Scientist: The target is the acyl dehydratase from Halopseudomonas aestusnigri, with this sequence: MQKLENRIYDELNIGDKASLAHQVQESDLLLFAAVSGDVNPVHLDEEFAAATPFKGRIAHGMFSGALISAAIACELPGPGSIYIGQELSFLRPVRLGDNITIELEVLEKLPKNRVKIATRVINQDGKQVVDGVATVMAPTEKVSIDRPQAPAVQLG

The starting minibinder is: SLHRIFELAWKTLKINGIDVPHVGRIVIIDSEEKDNIRTNVVRAKLGDYTIILIEREEKDPKTGRFRTISLEIKKVYDKDGNEIPFEAVR

The predicted pose of the binder on its target:
Amino acid sequence: MQKLENRIYDELNIGDKASLAHQVQESDLLLFAAVSGDVNPVHLDEEFAAATPFKGRIAHGMFSGALISAAIACELPGPGSIYIGQELSFLRPVRLGDNITIELEVLEKLPKNRVKIATRVINQDGKQVVDGVATVMAPTEKVSIDRPQAPAVQLG
Amino acid sequence: SLHRIFELAWKTLKINGIDVPHVGRIVIIDSEEKDNIRTNVVRAKLGDYTIILIEREEKDPKTGRFRTISLEIKKVYDKDGNEIPFEAVR
Repeated sequence: MQKLENRIYDELNIGDKASLAHQVQESDLLLFAAVSGDVNPVHLDEEFAAATPFKGRIAHGMFSGALISAAIACELPGPGSIYIGQELSFLRPVRLGDNITIELEVLEKLPKNRVKIATRVINQDGKQVVDGVATVMAPTEKVSIDRPQAPAVQLG
Repeated sequence: SLHRIFELAWKTLKINGIDVPHVGRIVIIDSEEKDNIRTNVVRAKLGDYTIILIEREEKDPKTGRFRTISLEIKKVYDKDGNEIPFEAVR
């Protein structure tokens, strides 16, 4: 049984790392558009997107932000984290089919159980597509529970 | 760097005939620093497979930043938790 676990503030060290890998699927684009309301055709309409400089559909920039949030909330520091702030720079497009890696690294420990975490997204070519820094209030109680499965969702 | 761990793990599974979705996560389960070398025991979850590997990092004494100098896959487990044999990527 896989566990969902955290690291509390006192367990965090500068340089601690964690990561998620994700291949961008068409369902990601559809689900993010549905939940966010961002129906820009550059994300949804291949004919429209092919005529742009991107030459094909791209993921919403904030989809990468959602994966960063998942990595923070589920991996480092994990459950009990309170998201305070997030700086993001979108450096390169994320394309349908890309294999992206969300990389977290603890940069700094601050008073009141806060940490600054580098939040980078790297594509299959080793190029950085998103840069950023999160400010998070780290958990103070240990959590170790059975890892929940993501819900099944039907589009249609 | 963590994306290189994923790439080595994917390549290892691929050359051993295992095709999994590119969905994964990494956690450092143990870490020891000695003489500017940090040795990490890494657990990577790739699809339903678990890979245990050793990452060695070297600290730049001027900046204090670590860089990966070696990666070695030690164990591969299938979806049922059974250790399976594997050929390493060179």

Colleague: Every structure and binding effect discussed here is computed rather than measured.

Scientist: What happens with E to K at position 7 and I to Q at position 26 of the binder?

Colleague: A large predicted loss. E7 only grazes the target's Q124, while I26, in the binder's first strand, pairs backbones with the target's S19. The mutant has no reliable placement, and either change could be responsible.

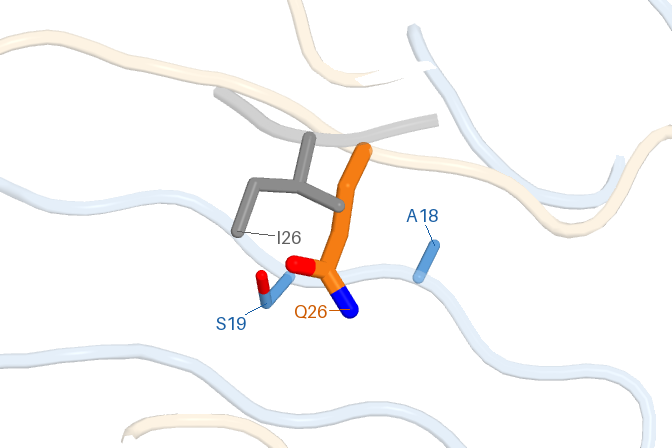
I to Q at position 26 beside target A18 and S19, with the old side chain gray, the new one orange and target residues blue. Here and below, any dashes link polar atoms that lie close in one sampled model; the text goes by what most predictions agree on, which may be fewer bonds.

Scientist: And H to Y at position 22 with G to A at position 24?

Colleague: The modelled interface deteriorates sharply. The binder's H22 and G24 form backbone hydrogen bonds with target Q23 and A21, respectively. An added methyl at 24 might crowd that pairing, but the mutant's position is uncertain and the changes aren't separated.

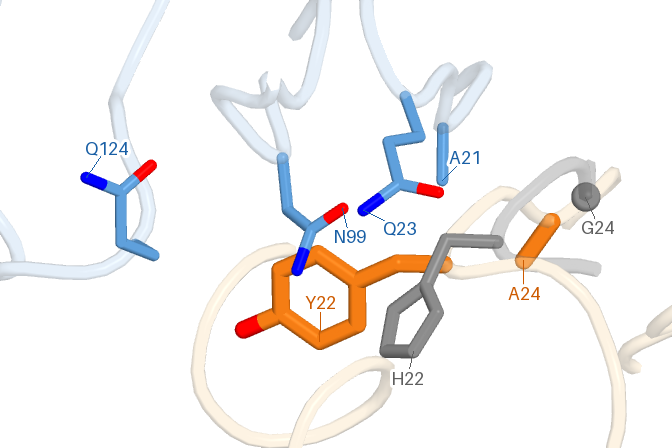
H to Y at position 22 and G to A at position 24, overlaid on the earlier pose near target A21, Q23 and N99.

Scientist: What about F to M at position 6 and R to T at position 38?

Colleague: The predicted loss is severe, leaving no dependable binding geometry. F6, on the binder's first helix, rests against target S19, L20, A21 and T101. Flexible methionine may fill that patch less well, though removing R38, near target K17, could also matter.

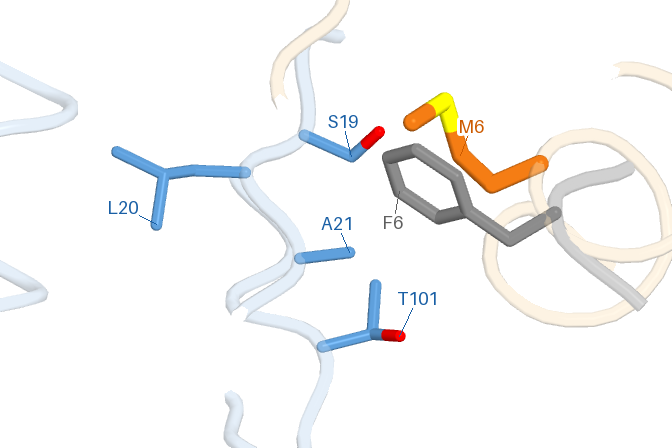
F to M at position 6, with target S19, L20, A21 and T101.

Scientist: How does R to K at position 38 fare alone?

Colleague: It gives a predicted loss. Both side chains are positive, like the target's nearby K17, so charge doesn't explain it. Arginine's reach or hydrogen bonding may matter, but the mutant cannot be placed reliably.

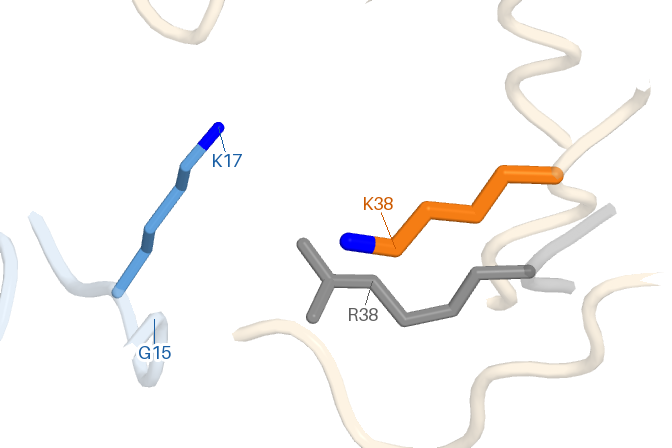
R to K at position 38, with target G15 and K17.

Scientist: What does I to V at position 28 do?

Colleague: The modelled interface is about as good, and we keep isoleucine. I28's backbone hydrogen-bonds to target R7, whereas valine lies against target K17. The binder's H3 also loses a hydrogen bond to target E103, apparently at little cost.

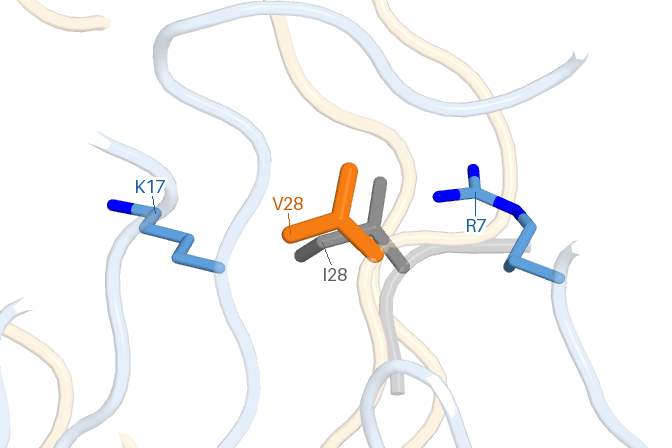
I to V at position 28, with target R7 and K17.

Scientist: And V to N at position 23?

Colleague: A predicted gain, making this the working design. In this binder loop, valine only brushes target A21 and H22, but asparagine's amide hydrogen-bonds to the backbone of target Q23, plausibly anchoring the loop. The binder's H22 and R38 also gain hydrogen bonds, to target N99 and the G15 backbone, respectively.

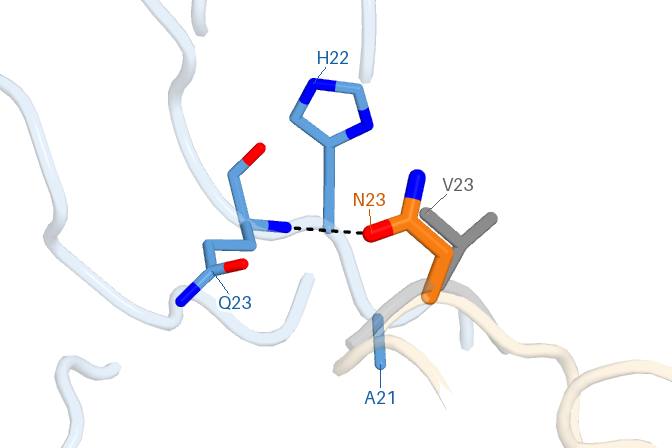
V to N at position 23, with target A21, H22 and Q23.

Scientist: What about S to K at position 1 with F to L at position 6?

Colleague: The modelled interface deteriorates badly, and the placement becomes uncertain. The binder's S1 scarcely reaches target E103, while F6 sits against target A21. Losing the flat ring is a plausible cause, though not an isolated one.

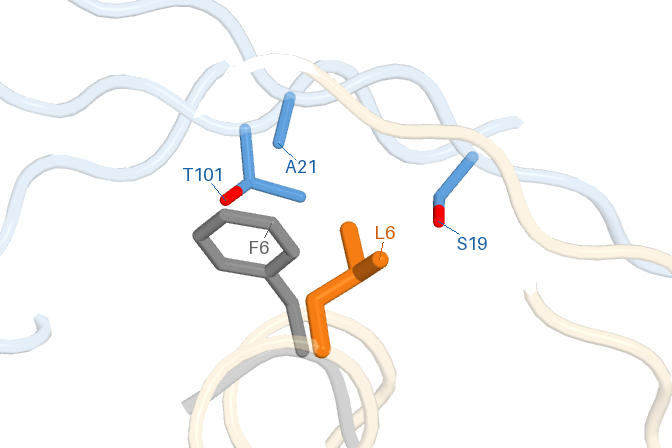
F to L at position 6, with target S19, A21 and T101.

Scientist: How about N to I at position 23 and R to Y at position 25?

Colleague: That brings a large predicted loss, with no settled pose. Isoleucine cannot make asparagine's side-chain bond to target Q23. The binder's R25 hydrogen-bonds to target Q2 and lies against E75 and R147, and tyrosine lacks its charge. Either could matter.

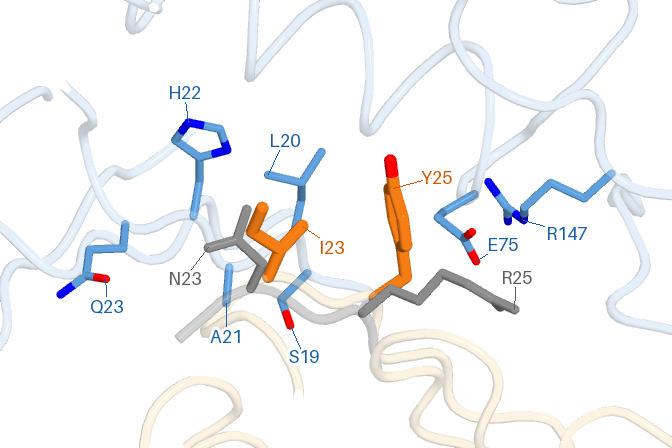
N to I at position 23 and R to Y at position 25, with target residues including Q23, E75 and R147.

Scientist: And F to Y at position 6?

Colleague: The modelled interface deteriorates. Phenylalanine contacts target A21; tyrosine also touches S19, L20 and T101, and hydrogen-bonds to S19 and A21. However, the binder's H3 loses a bond to target E103, and I26 loses side-chain contact with target S19. Accommodating the hydroxyl may cost more than its bonds return.

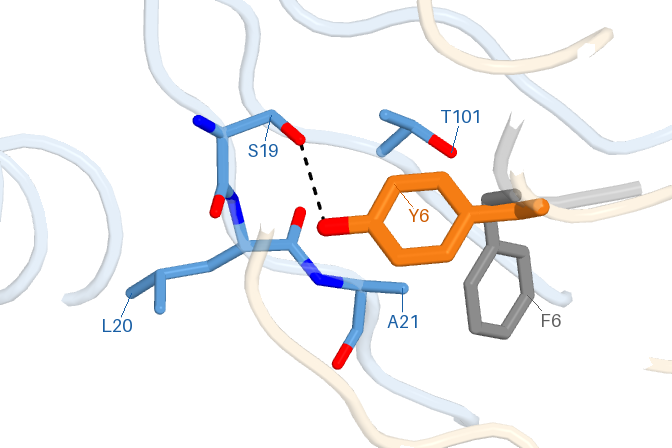
F to Y at position 6, with target S19, L20, A21 and T101.

Scientist: What comes of R to E at position 38?

Colleague: A heavy predicted loss, without a trustworthy pose. Glutamate might seem suited to the target's K17, but it cannot donate arginine's hydrogen bond to the target's G15 backbone. Since lysine also falls short, something specific to arginine seems favored.

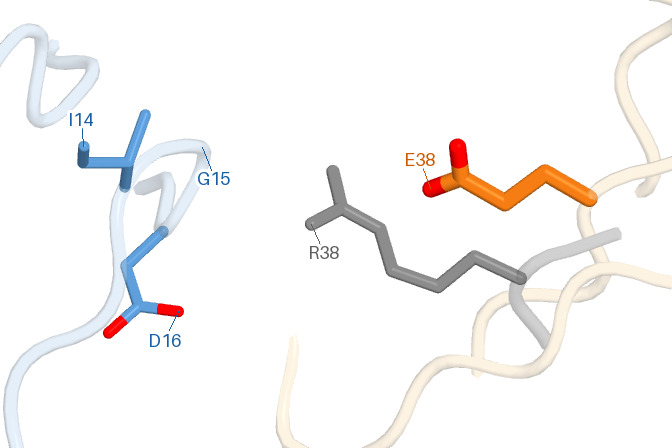
R to E at position 38, with target I14, G15 and D16.

Scientist: And I to N at position 26?

Colleague: The modelled interface deteriorates greatly, and the binder finds no clear placement. I26 meets target S19 with both backbone and side chain. Asparagine is polar and less suited to strands, so it may undermine both contacts, as glutamine may at this position.

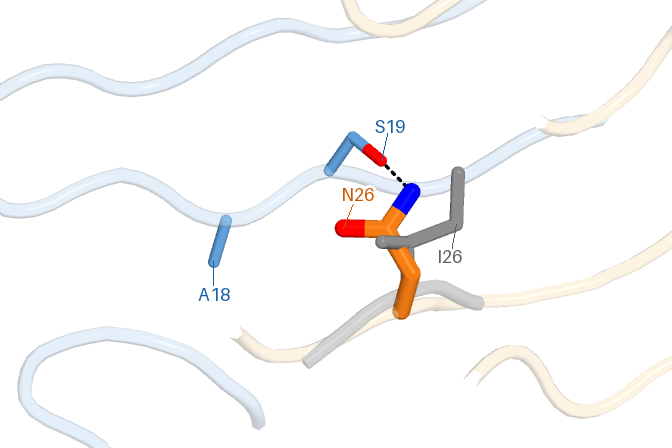
I to N at position 26, with target A18 and S19.

Scientist: What about R to M at position 38 with E to D at position 57?

Colleague: The predicted loss is large and the pose unresolved. Methionine cannot supply arginine's bond to target G15, and the shorter aspartate may strain the salt bridge from binder position 57 to target K17. Their shares are unknown.

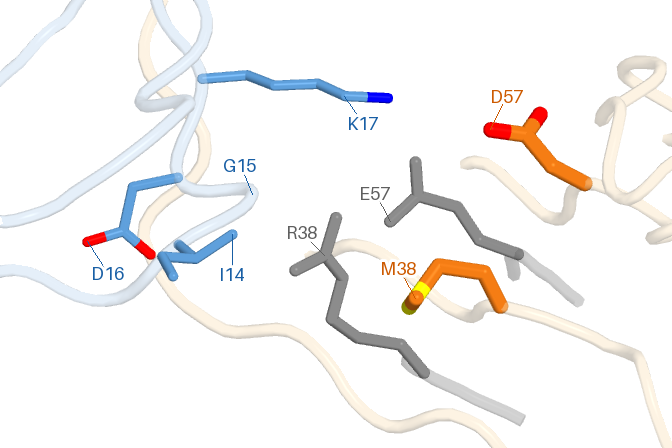
R to M at position 38 and E to D at position 57, with target I14, G15, D16 and K17.

Scientist: Suppose we combine H to R at position 3, N to D at position 23, G to A at position 24 and I to V at position 28?

Colleague: The modelled interface deteriorates drastically, with no dependable pose. The binder's H3 fits against target T101 and I122 and bonds to E103, while binder N23, G24 and I28 bond to target Q23, A21 and R7, respectively. Valine alone is tolerated in the starting design, so suspicion falls on the other three.

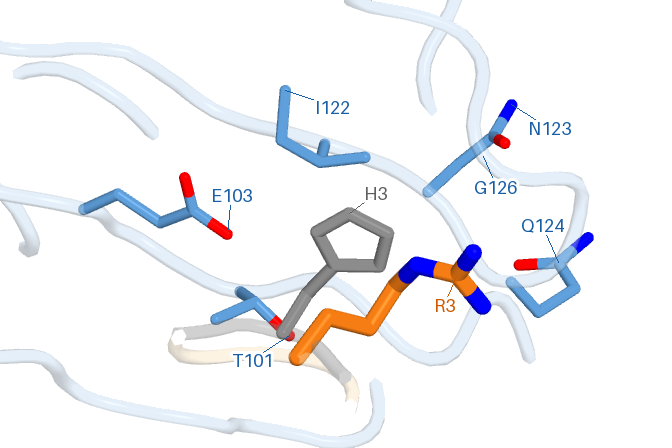
H to R at position 3, with target residues including T101, E103 and I122.

Scientist: What does I to L at position 26 do?

Colleague: It yields a predicted gain and becomes the working design. Leucine keeps both contacts with target S19. The binder's I28 now pairs backbones with target K17, V27 meets target A18, and W10 meets target A21, although R38's bond to target G15 and one from H3 to target E103 disappear. Leucine's different branching may let the strands pair further along.

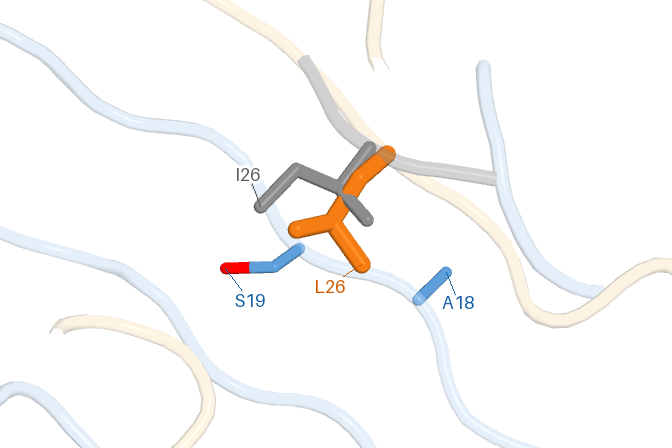
I to L at position 26, with target A18 and S19.

Scientist: And H to R at position 22 with I to Y at position 29?

Colleague: The modelled interface improves, so both carry forward. Arginine lies against target Q23, giving up histidine's hydrogen bonds to Q23 and N99. Tyrosine, like isoleucine, only skims target R7, and the binder's H3 loses contact with target I122 and G126. These contacts don't explain the gain.

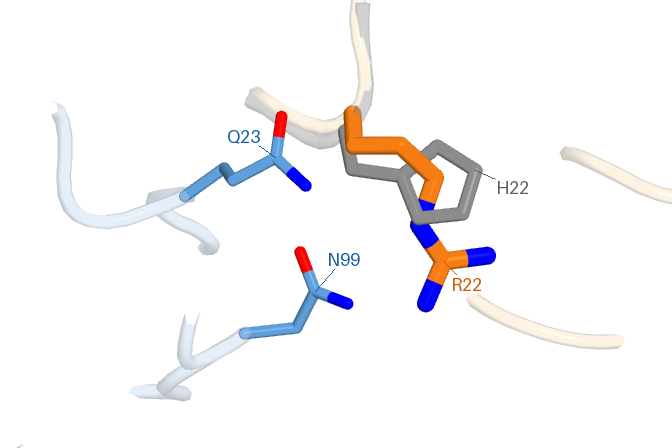
H to R at position 22, with target Q23 and N99.

Scientist: What about R to S at position 22, L to K at position 26, D to S at position 48 and E to D at position 57?

Colleague: A steep predicted loss, leaving the placement uncertain. The binder's D48 hardly reaches target Q2, but R22 contacts target Q23, L26 covers target A18 and S19, and E57 bridges to target K17. Lysine fits the pattern of polar residues faring poorly at 26, without proving the cause.

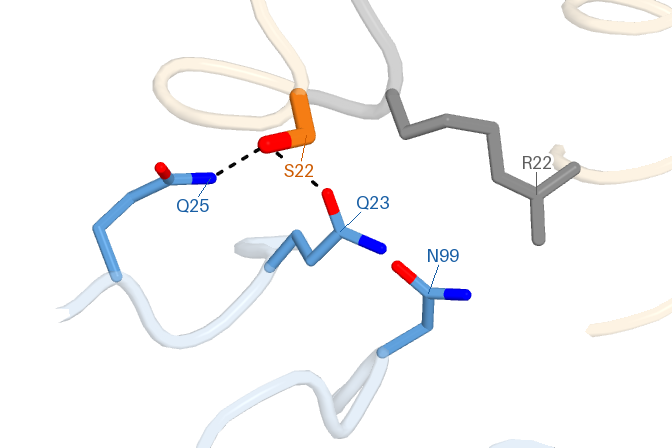
R to S at position 22, with target Q23, Q25 and N99.

Scientist: And V to I at position 27, I to V at position 28, Y to L at position 29 and E to V at position 33?

Colleague: Together they give a predicted gain and enter the working design. The larger I27 reaches target R7 as well as A18, and V28 retains the bonds to target R7 and K17. Binder positions 29 and 33 make little or no contact. The binder's H3 regains target I122 and G126, and E55 forms a salt bridge with target K17. No single change can take the credit.

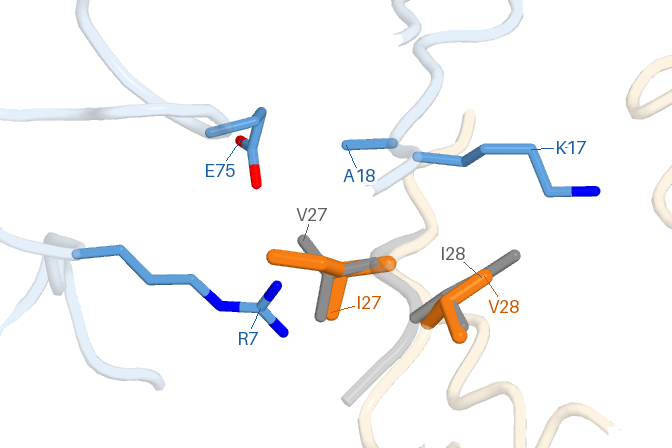
V to I at position 27 and I to V at position 28, with target R7, K17, A18 and E75.

Scientist: How does K to V at position 45 fare?

Colleague: The prediction is essentially unchanged, so lysine stays. Either side chain just grazes target Q2, suggesting a peripheral position. The binder's E55 loses its bridge to target K17 without evident cost.

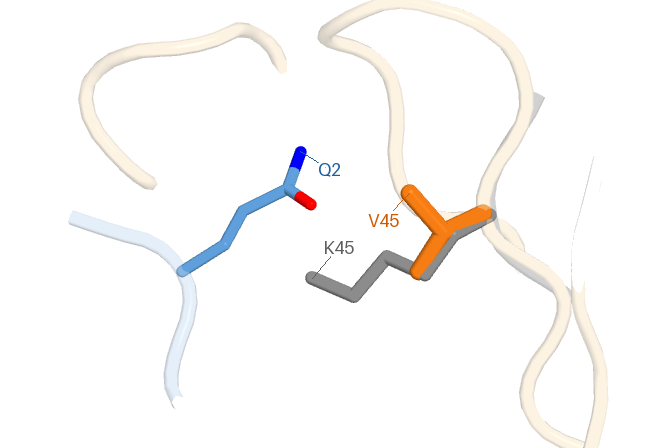
K to V at position 45, with target Q2.

Scientist: Which design is best overall?

Colleague: The working design, with a confidently modelled interface and a large predicted gain over the start. It carries R22, N23, L26, I27, V28, L29 and V33: SLHRIFELAWKTLKINGIDVPRNGRLIVLDSEVKDNIRTNVVRAKLGDYTIILIEREEKDPKTGRFRTISLEIKKVYDKDGNEIPFEAVR

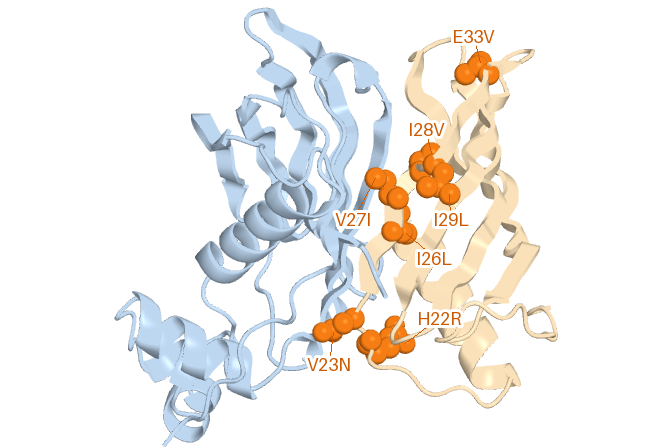
The final complex, target pale blue and binder pale orange, with side chains that differ from the start as orange spheres.

Scientist: So what does this target want from a binder?

Colleague: The predictions favor a strand pairing with the target's A21, S19 and K17 through binder G24, L26 and V28. They favor nonpolar side chains at 26 to 28, especially leucine at 26, and asparagine at 23 to bond with the target's Q23 backbone. Alongside, the binder's helix sets L2 and H3 against target E103, and F6 and W10 against target A21. Binder R25 forms a salt bridge with target E75, and acidic E55 and E57 do so with target K17, though most of these aren't tested singly.

The predictions argue against polar residues at binder position 26, a hydroxyl on F6, and replacing R38, despite its like charge near target K17. Enlarging G24 or shortening E57 looks risky, but only in combined mutants.